# Nanobody mutations against a bacterial DUF7716 domain-containing protein

The target, a bacterial DUF7716 domain-containing protein or one domain of it: MKLRDVLLKSEELDENDVVFAMKPWSLETEAKVVSFAPGDFVPRFLQDDLFEYFLEAPLIADIRSQITDEGGDPEEVLRILLYYAENDAFLQR

The starting binder, a 122-residue nanobody: QVQLVESGGGLVQPGGSLRLSCAASGFDGNIFVMGWYRQAPGKQRELVARFVLGEYKVYADSVKGRFTISGDNAKNTVYLQMNSLKPEDTAVYYCNALIGPYDSPRPLDSYWGQGTQVTVSS

Computed backbone of the complex, before any changes:
Amino acid sequence: MKLRDVLLKSEELDENDVVFAMKPWSLETEAKVVSFAPGDFVPRFLQDDLFEYFLEAPLIADIRSQITDEGGDPEEVLRILLYYAENDAFLQR
Amino acid sequence: QVQLVESGGGLVQPGGSLRLSCAASGFDGNIFVMGWYRQAPGKQRELVARFVLGEYKVYADSVKGRFTISGDNAKNTVYLQMNSLKPEDTAVYYCNALIGPYDSPRPLDSYWGQGTQVTVSS
Repeated sequence: MKLRDVLLKSEELDENDVVFAMKPWSLETEAKVVSFAPGDFVPRFLQDDLFEYFLEAPLIADIRSQITDEGGDPEEVLRILLYYAENDAFLQR
Repeated sequence: QVQLVESGGGLVQPGGSLRLSCAASGFDGNIFVMGWYRQAPGKQRELVARFVLGEYKVYADSVKGRFTISGDNAKNTVYLQMNSLKPEDTAVYYCNALIGPYDSPRPLDSYWGQGTQVTVSS
């Protein structure tokens, strides 16, 4: 499943879903959606170290709604989600 | 506190040009989008242009080909070059930014400037 398709249909994700994606990250990379029970450990990598933690469904939904509320189009959502995932760890203080 | 400061508005004749500027300050975080909206008396605020992640540009159909959005990422500043101005472009122009401050409880927040008047009249 392509990351683009997962993100375009992100309203269909459950709140316990986590998106994992293959590096290098692009909208055309392979992605997996995995559900975790509340309180479960969410790994950085899935079983074969190919799929790395990308973003959790609630955060994806929050970012999408903020952009669409301002009149942003789906392309803005995709670009911002990629940037946010790539830069979140670098921008922590 | 986040502040957006607009400048560059004024009175101009039809066919003339203006350049608006907006500088964002008072945050430590990422700017995801900066843009321009406008509101004429008695009308709803409408999108003019958006500048996404310093590269992806979106324009309203009514301004496409006449207005150009650009920016200086080092100064957290966006510009709107308005050419071939028409009386229907008369409005208050507002700067908007979607910013993710590092210490905010939300991933993104929307911020607005106070507006700058653009008047196109003979």

Residues are numbered sequentially along each chain, not by an antibody scheme. All structures and changes in binding described here were computed, and none was measured.

The site was mostly helical. On the target, L59, I63, I67, I80, Y83 and Y84 offered hydrophobic surface, while E70, D73, E75 and E76 formed an acidic patch near the basic R79. The nanobody's CDR1 lay against Y83 and its neighbours, CDR2 covered the stretch from E70 to Y83, and CDR3 reached L59, Q66 and E70. Each mutant was made from the running best, initially the starting design, and compared with it.

## 1. R50Y and Y56H

This double CDR2 mutant ranked far worse. Binder R50 had formed a salt bridge with target E76 and a hydrogen bond to the E70 backbone, while binder Y56 had bonded to target D73 and lain against E75, E76 and R79. The mutant could not be placed reliably. Losing a positive charge beside so many acids was plausibly costly, though the two mutations shared the blame.

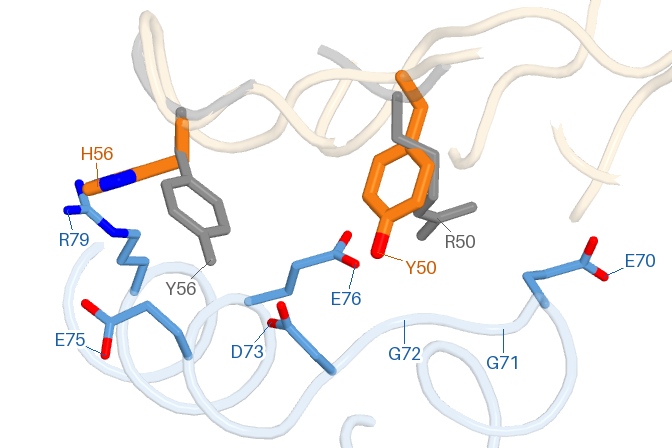
R50Y and Y56H overlaid on the earlier pose near target E70, D73, E76 and R79, with old side chains gray, new ones orange and target residues blue. Dashes in these pictures mark polar contacts in a single prediction; the discussion ignores those that don't recur across predictions.

## 2. S110G

Predicted binding was weaker with S110G. The CDR3 serine had hydrogen-bonded to target E70, and the glycine mutant had no dependable pose. Glycine lacks the hydroxyl and loosens the backbone, either of which could have mattered.

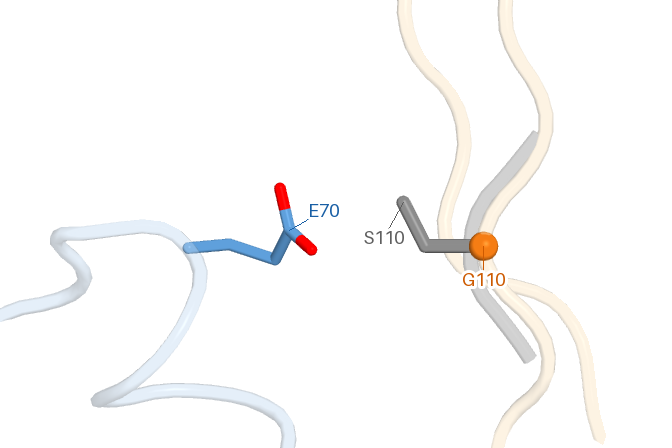
S110G overlaid on the earlier pose beside target E70.

## 3. L108S

L108S made a much poorer predicted binder. This CDR3 leucine had rested on target Q66 and I67, with its backbone bonded to Q66. The mutant's placement was uncertain. Serine can offer the same backbone bond, so the loss of hydrophobic bulk was the likelier cause.

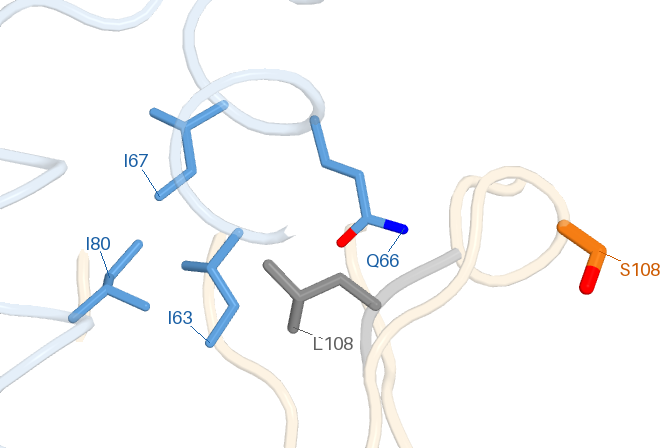
L108S overlaid on the earlier pose among target I63, Q66, I67 and I80.

## 4. N30G, F32V and V52P

Together, these mutations were expected to hurt badly. In CDR1, N30 had touched target Y83 and F32 had covered I80, Y83 and Y84; in CDR2, V52 had met E76 and I80. No trustworthy pose emerged. Smaller side chains probably left the target helix exposed, and proline may have distorted CDR2.

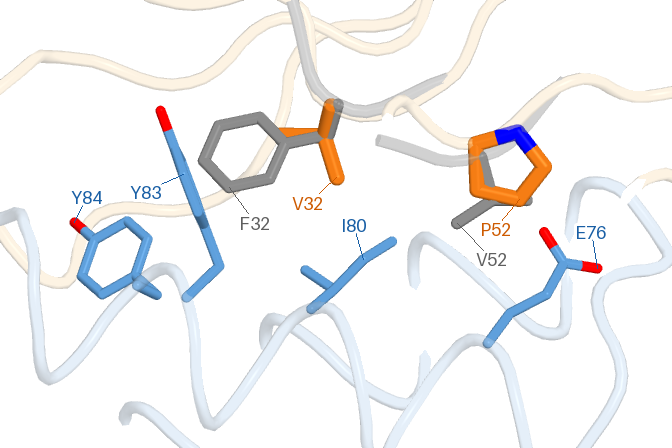
F32V and V52P overlaid on the earlier pose near target E76, I80, Y83 and Y84.

## 5. N30H and L53D

The modelled interaction got weaker with N30H and L53D. Binder H30 added a hydrogen bond to target Y83 and contact with N87. Binder D53 formed a salt bridge with target R79 and still touched Y83, but gave up the leucine's contact with I80. Binder F32 also left I80, although V33 reached it. The new polar bonds apparently did not repay the lost hydrophobic packing.

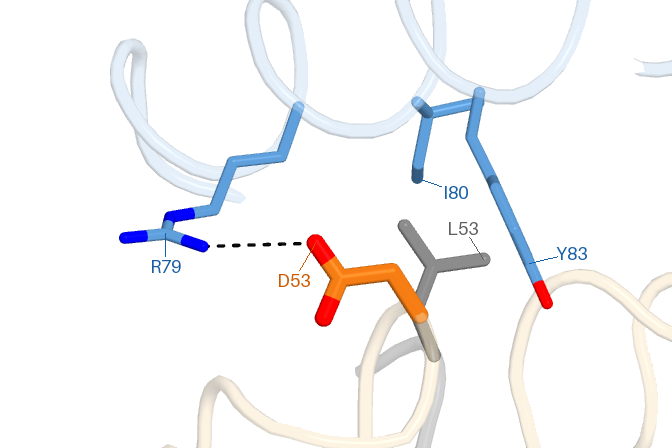
L53D beside target R79, I80 and Y83.

## 6. Y56D

Y56D alone ranked far worse. The tyrosine's bond to target D73 and its packing along E75, E76 and R79 gave way to an unreliable pose. Aspartate removed a broad ring and put a negative charge among acids, so lost packing and repulsion probably both contributed.

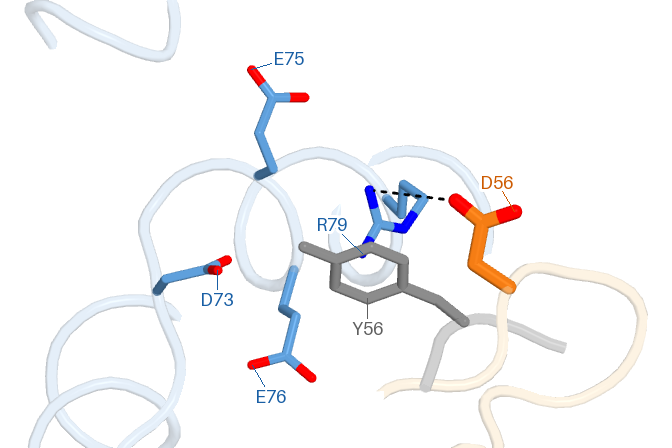
Y56D near target D73, E75, E76 and R79.

## 7. E55D and K57T

With these two CDR2 mutations, predicted binding was stronger. Binder D55 kept the glutamate's salt bridge to target R79, and position 57 had no consistent contact before or after. Framework L47 gained contact with target G71, while binder L108 lost I67. The shorter acid may have held the bridge with less flexibility, but the contacts did not clearly explain the gain. Both mutations entered the running best.

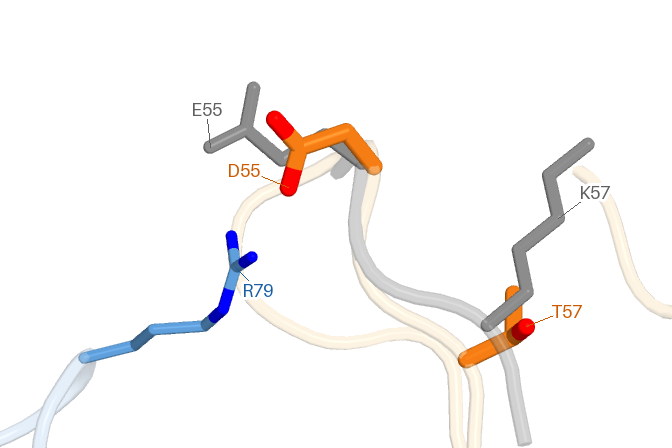
E55D and K57T, shown with target R79.

## 8. F32L, V33I and V58K

This triple mutant was a poorer predicted binder. Binder L32 kept target I80 and Y83 but missed Y84, which phenylalanine had reached. Binder I33 packed against I67 and I80, whereas K58, like the valine, only grazed the acidic patch. Binder R50 also lost a salt bridge to target E70. The extra packing at 33 seemingly could not offset these losses.

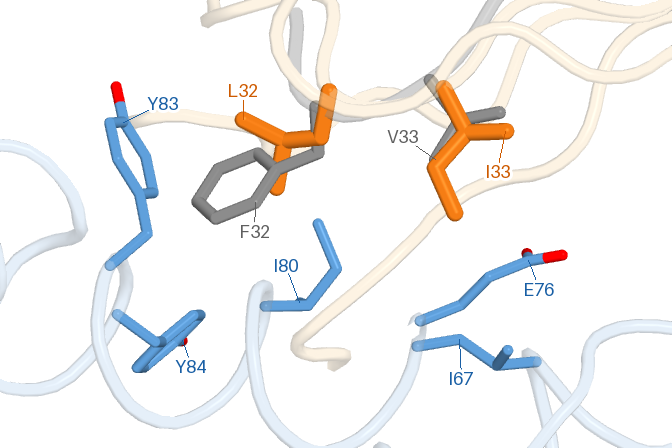
F32L and V33I among target I67, E76, I80, Y83 and Y84.

## 9. F32Y, L98N and P105Y

The modelled interaction became much weaker with this trio. Binder F32 had covered target I80, Y83 and Y84, binder L98 had touched Q66, and P105 had lacked a regular partner. No convincing pose remained. Replacing a leucine and a proline may have reshaped CDR3, but no single mutation could be held responsible.

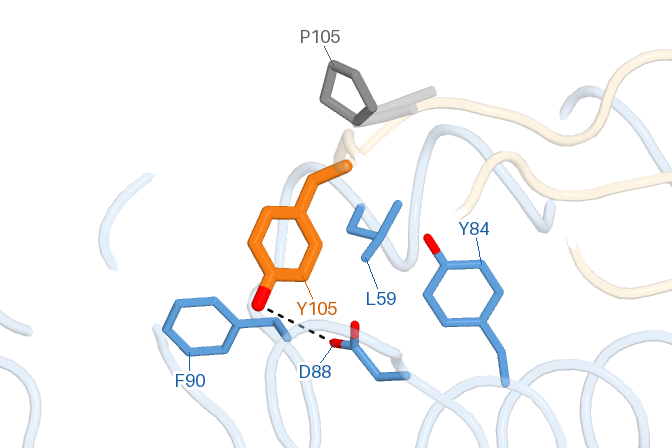
P105Y near target L59, Y84, D88 and F90.

## 10. D109T

D109T ranked better. Both the old and new CDR3 side chains only brushed target Q66, and the contacts changed elsewhere. Binder N30 bonded to target D88, F32 reached D88 and P107 packed against Y84, while L108 lost its backbone bond to Q66. Removing a negative charge near an acidic target may have helped, or the loop may have settled differently. T109 joined the running best.

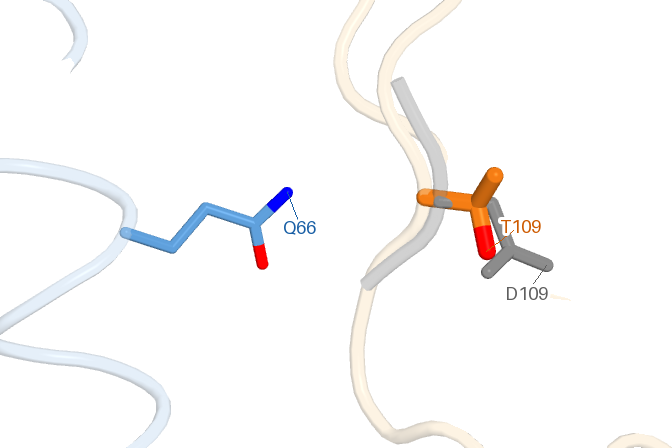
D109T beside target Q66.

## 11. V52K, V58H and L98H

Predicted binding fell sharply with these three mutations. Binder V52 had sat against target E76 and I80, V58 had skirted the acidic patch, and L98 had met Q66. The mutant had no reliable placement. Lysine might seem suited to E76, but its length and charge may have fitted poorly beside I80; either histidine could also have hurt.

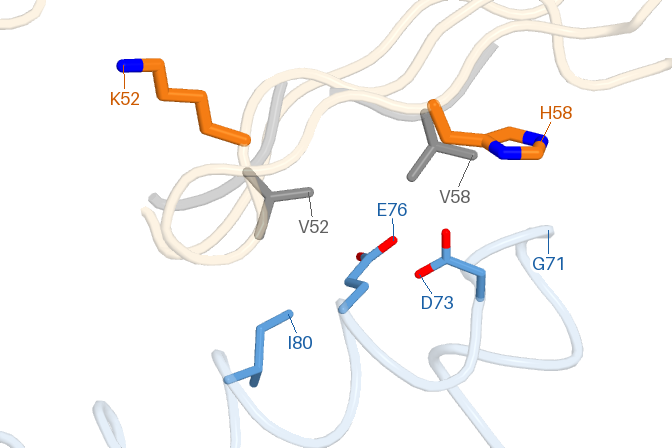
V52K and V58H overlaid on the earlier pose near target G71, D73, E76 and I80.

## 12. F32Y and P101V

This pair ranked about level with the running best and was not kept. Binder Y32 preserved the phenylalanine's packing and added a hydrogen bond to target D88, while V101 lost the proline's faint contact with target Q92. Tyrosine therefore appeared tolerable at 32, which shifted suspicion in mutant 9 towards the CDR3 mutations.

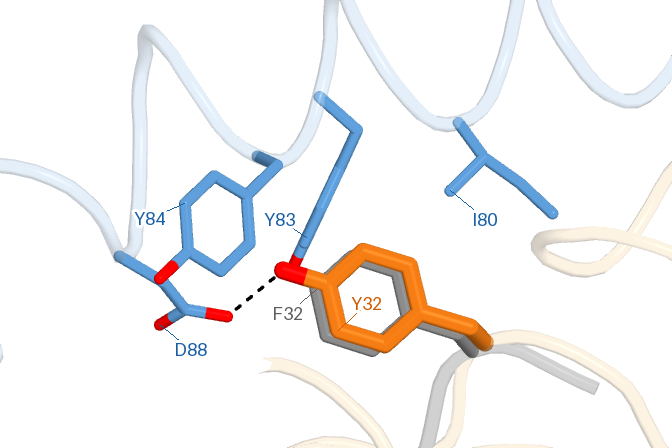
F32Y against target I80, Y83, Y84 and D88.

## 13. G100A

G100A was expected to hurt. The CDR3 glycine had lightly touched target D88, and alanine made no lasting contact. Binder N30 and F32 both lost D88, although L108 regained its bond to Q66. The added methyl may have nudged the loops away from D88 in this background.

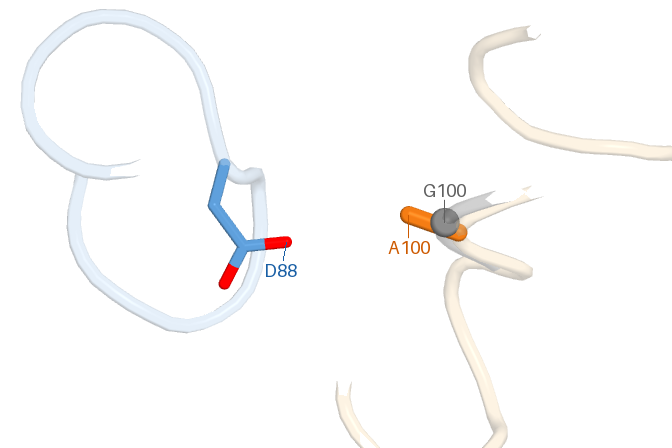
G100A near target D88.

## 14. F32Y, G100A and P107R

This combination was a better predicted binder. Binder Y32 covered target I80, Y83 and Y84 but not D88, and A100 had no regular partner. Binder R107 lost the proline's contacts with target L59, I63 and Y84 and made no steady ones itself. Instead, neighbouring R106 formed a salt bridge with D88, packed against Y84 and made a backbone hydrogen bond with it.

Since G100A alone had hurt and F32Y had been part of a neutral pair, P107R may have let CDR3 rearrange, though it was never tested alone. All three mutations passed into the running best.

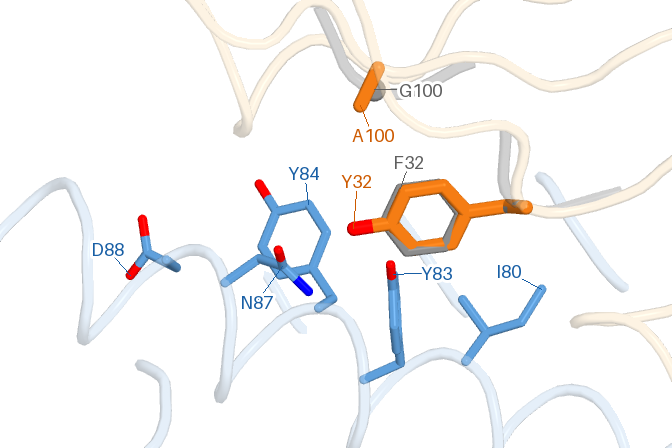
F32Y and G100A near target I80, Y83, Y84, N87 and D88.

## 15. L53Y, L98V and Y102K

These mutations left predicted binding far weaker. The binder's new tyrosine at 53 touched only target Y83, losing the leucine's hold on R79 and I80. Binder V98 no longer grazed target I67, position 102 stayed without a partner, and R106 lost its packing against Y84. The bulky ring may have fitted poorly at 53, but its effect was not isolated.

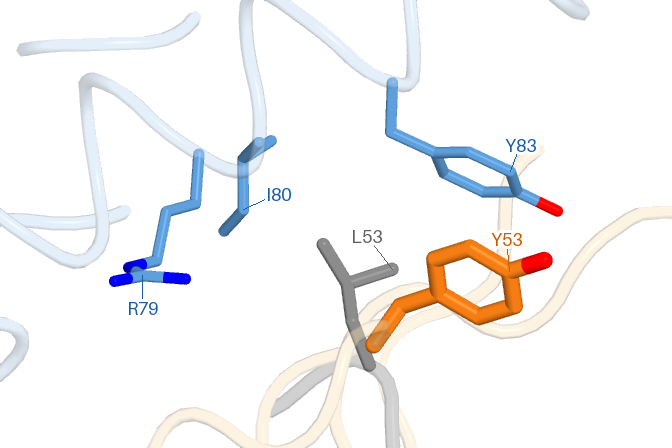
L53Y beside target R79, I80 and Y83.

## 16. Y32G

On its own, Y32G made a far poorer predicted binder. The ring had spanned target I80, Y83 and Y84, and without it the nanobody could not be positioned with confidence. This was the most direct evidence that the CDR1 side chain anchored the interface.

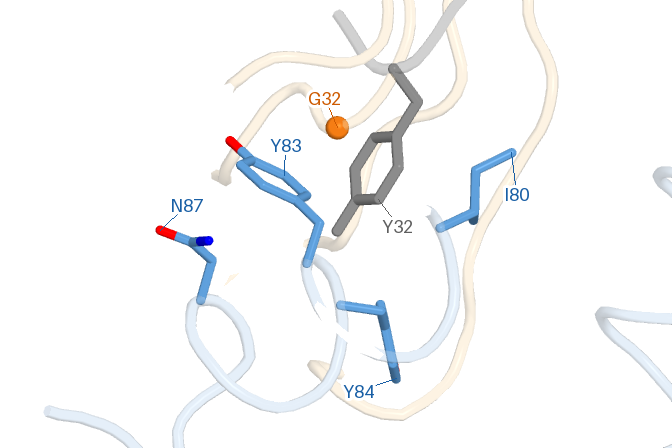
Y32G near target I80, Y83, Y84 and N87.

## 17. Y32W, N96H and L98F

The mutant carrying all three ranked far worse. Binder Y32 had packed against target I80, Y83 and Y84, while N96 had skimmed E70 and L98 had skimmed Q66, I67 and E70. The new pose was unreliable. Each replacement was larger, so crowding was a reasonable guess.

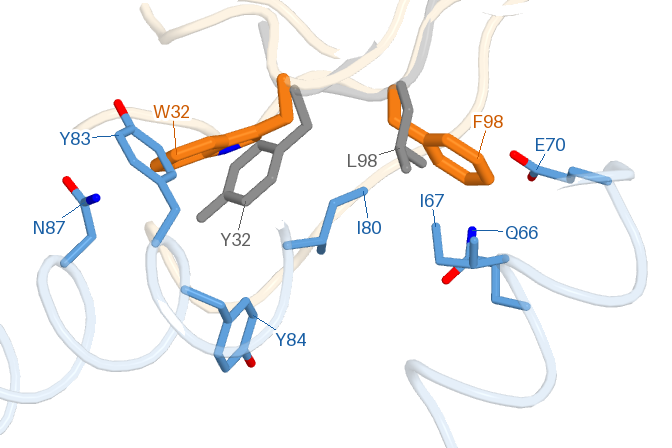
Y32W and L98F overlaid on the earlier pose near target Q66, I67, E70, I80, Y83 and Y84.

## 18. V33G, L53F and L108I

The modelled interaction got much weaker with this set. Binder V33 had lightly touched target E76 and I80, L53 had covered R79, I80 and Y83, and L108 had packed against I63 and Y84 while bonding to Q66. No credible pose was found. Both leucine replacements stayed hydrophobic, so shape may have mattered, although glycine at 33 could also have destabilised the fold.

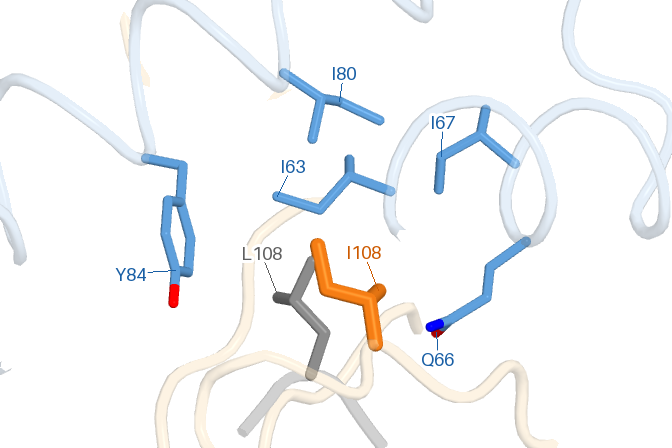
L108I among target I63, Q66, I67, I80 and Y84.

## What the target wants from a binder

The overall best was mutant 14, which ranked far better than the start and had a confidently predicted interface. It carried F32Y, E55D, K57T, G100A, P107R and D109T.

Its sequence: QVQLVESGGGLVQPGGSLRLSCAASGFDGNIYVMGWYRQAPGKQRELVARFVLGDYTVYADSVKGRFTISGDNAKNTVYLQMNSLKPEDTAVYYCNALIAPYDSPRRLTSYWGQGTQVTVSS

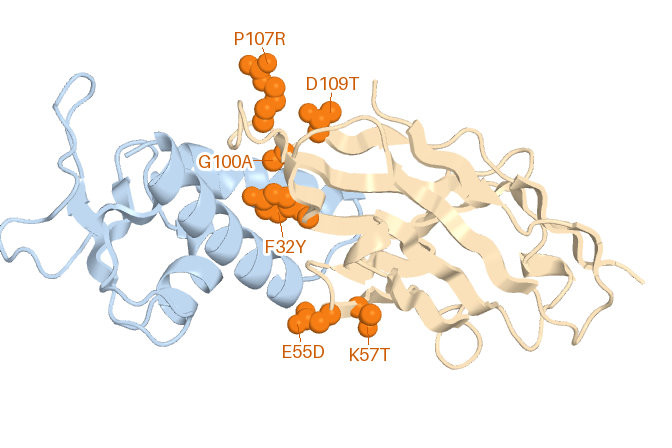
The final complex, with the target pale blue, the binder pale orange and side chains that differ from the start as orange spheres.

The predictions favored hydrophobic cover for the target's helices: phenylalanine or tyrosine at binder position 32 over I80, Y83 and Y84, valine at 52 and leucine at 53 around I80, and leucine at 108 against I63 and Y84.

Around that core, they favored matched polar partners. Binder R50 paired with target E70 and E76, D55 with R79, and R106 with E56 and D88. Binder Y56 lay across the acidic patch and bonded to D73, while Y37 and S110 bonded to E70. Threonine was preferred to aspartate at 109.

The clearest things to avoid were glycine at binder positions 32 or 110, serine at 108 and an acid at 56. Every mutant that replaced V52, L53 or L98 also ranked worse, though always with other mutations present. New polar bonds did not appear to compensate for lost hydrophobic packing, and the predicted gains came with the core side chains preserved in kind.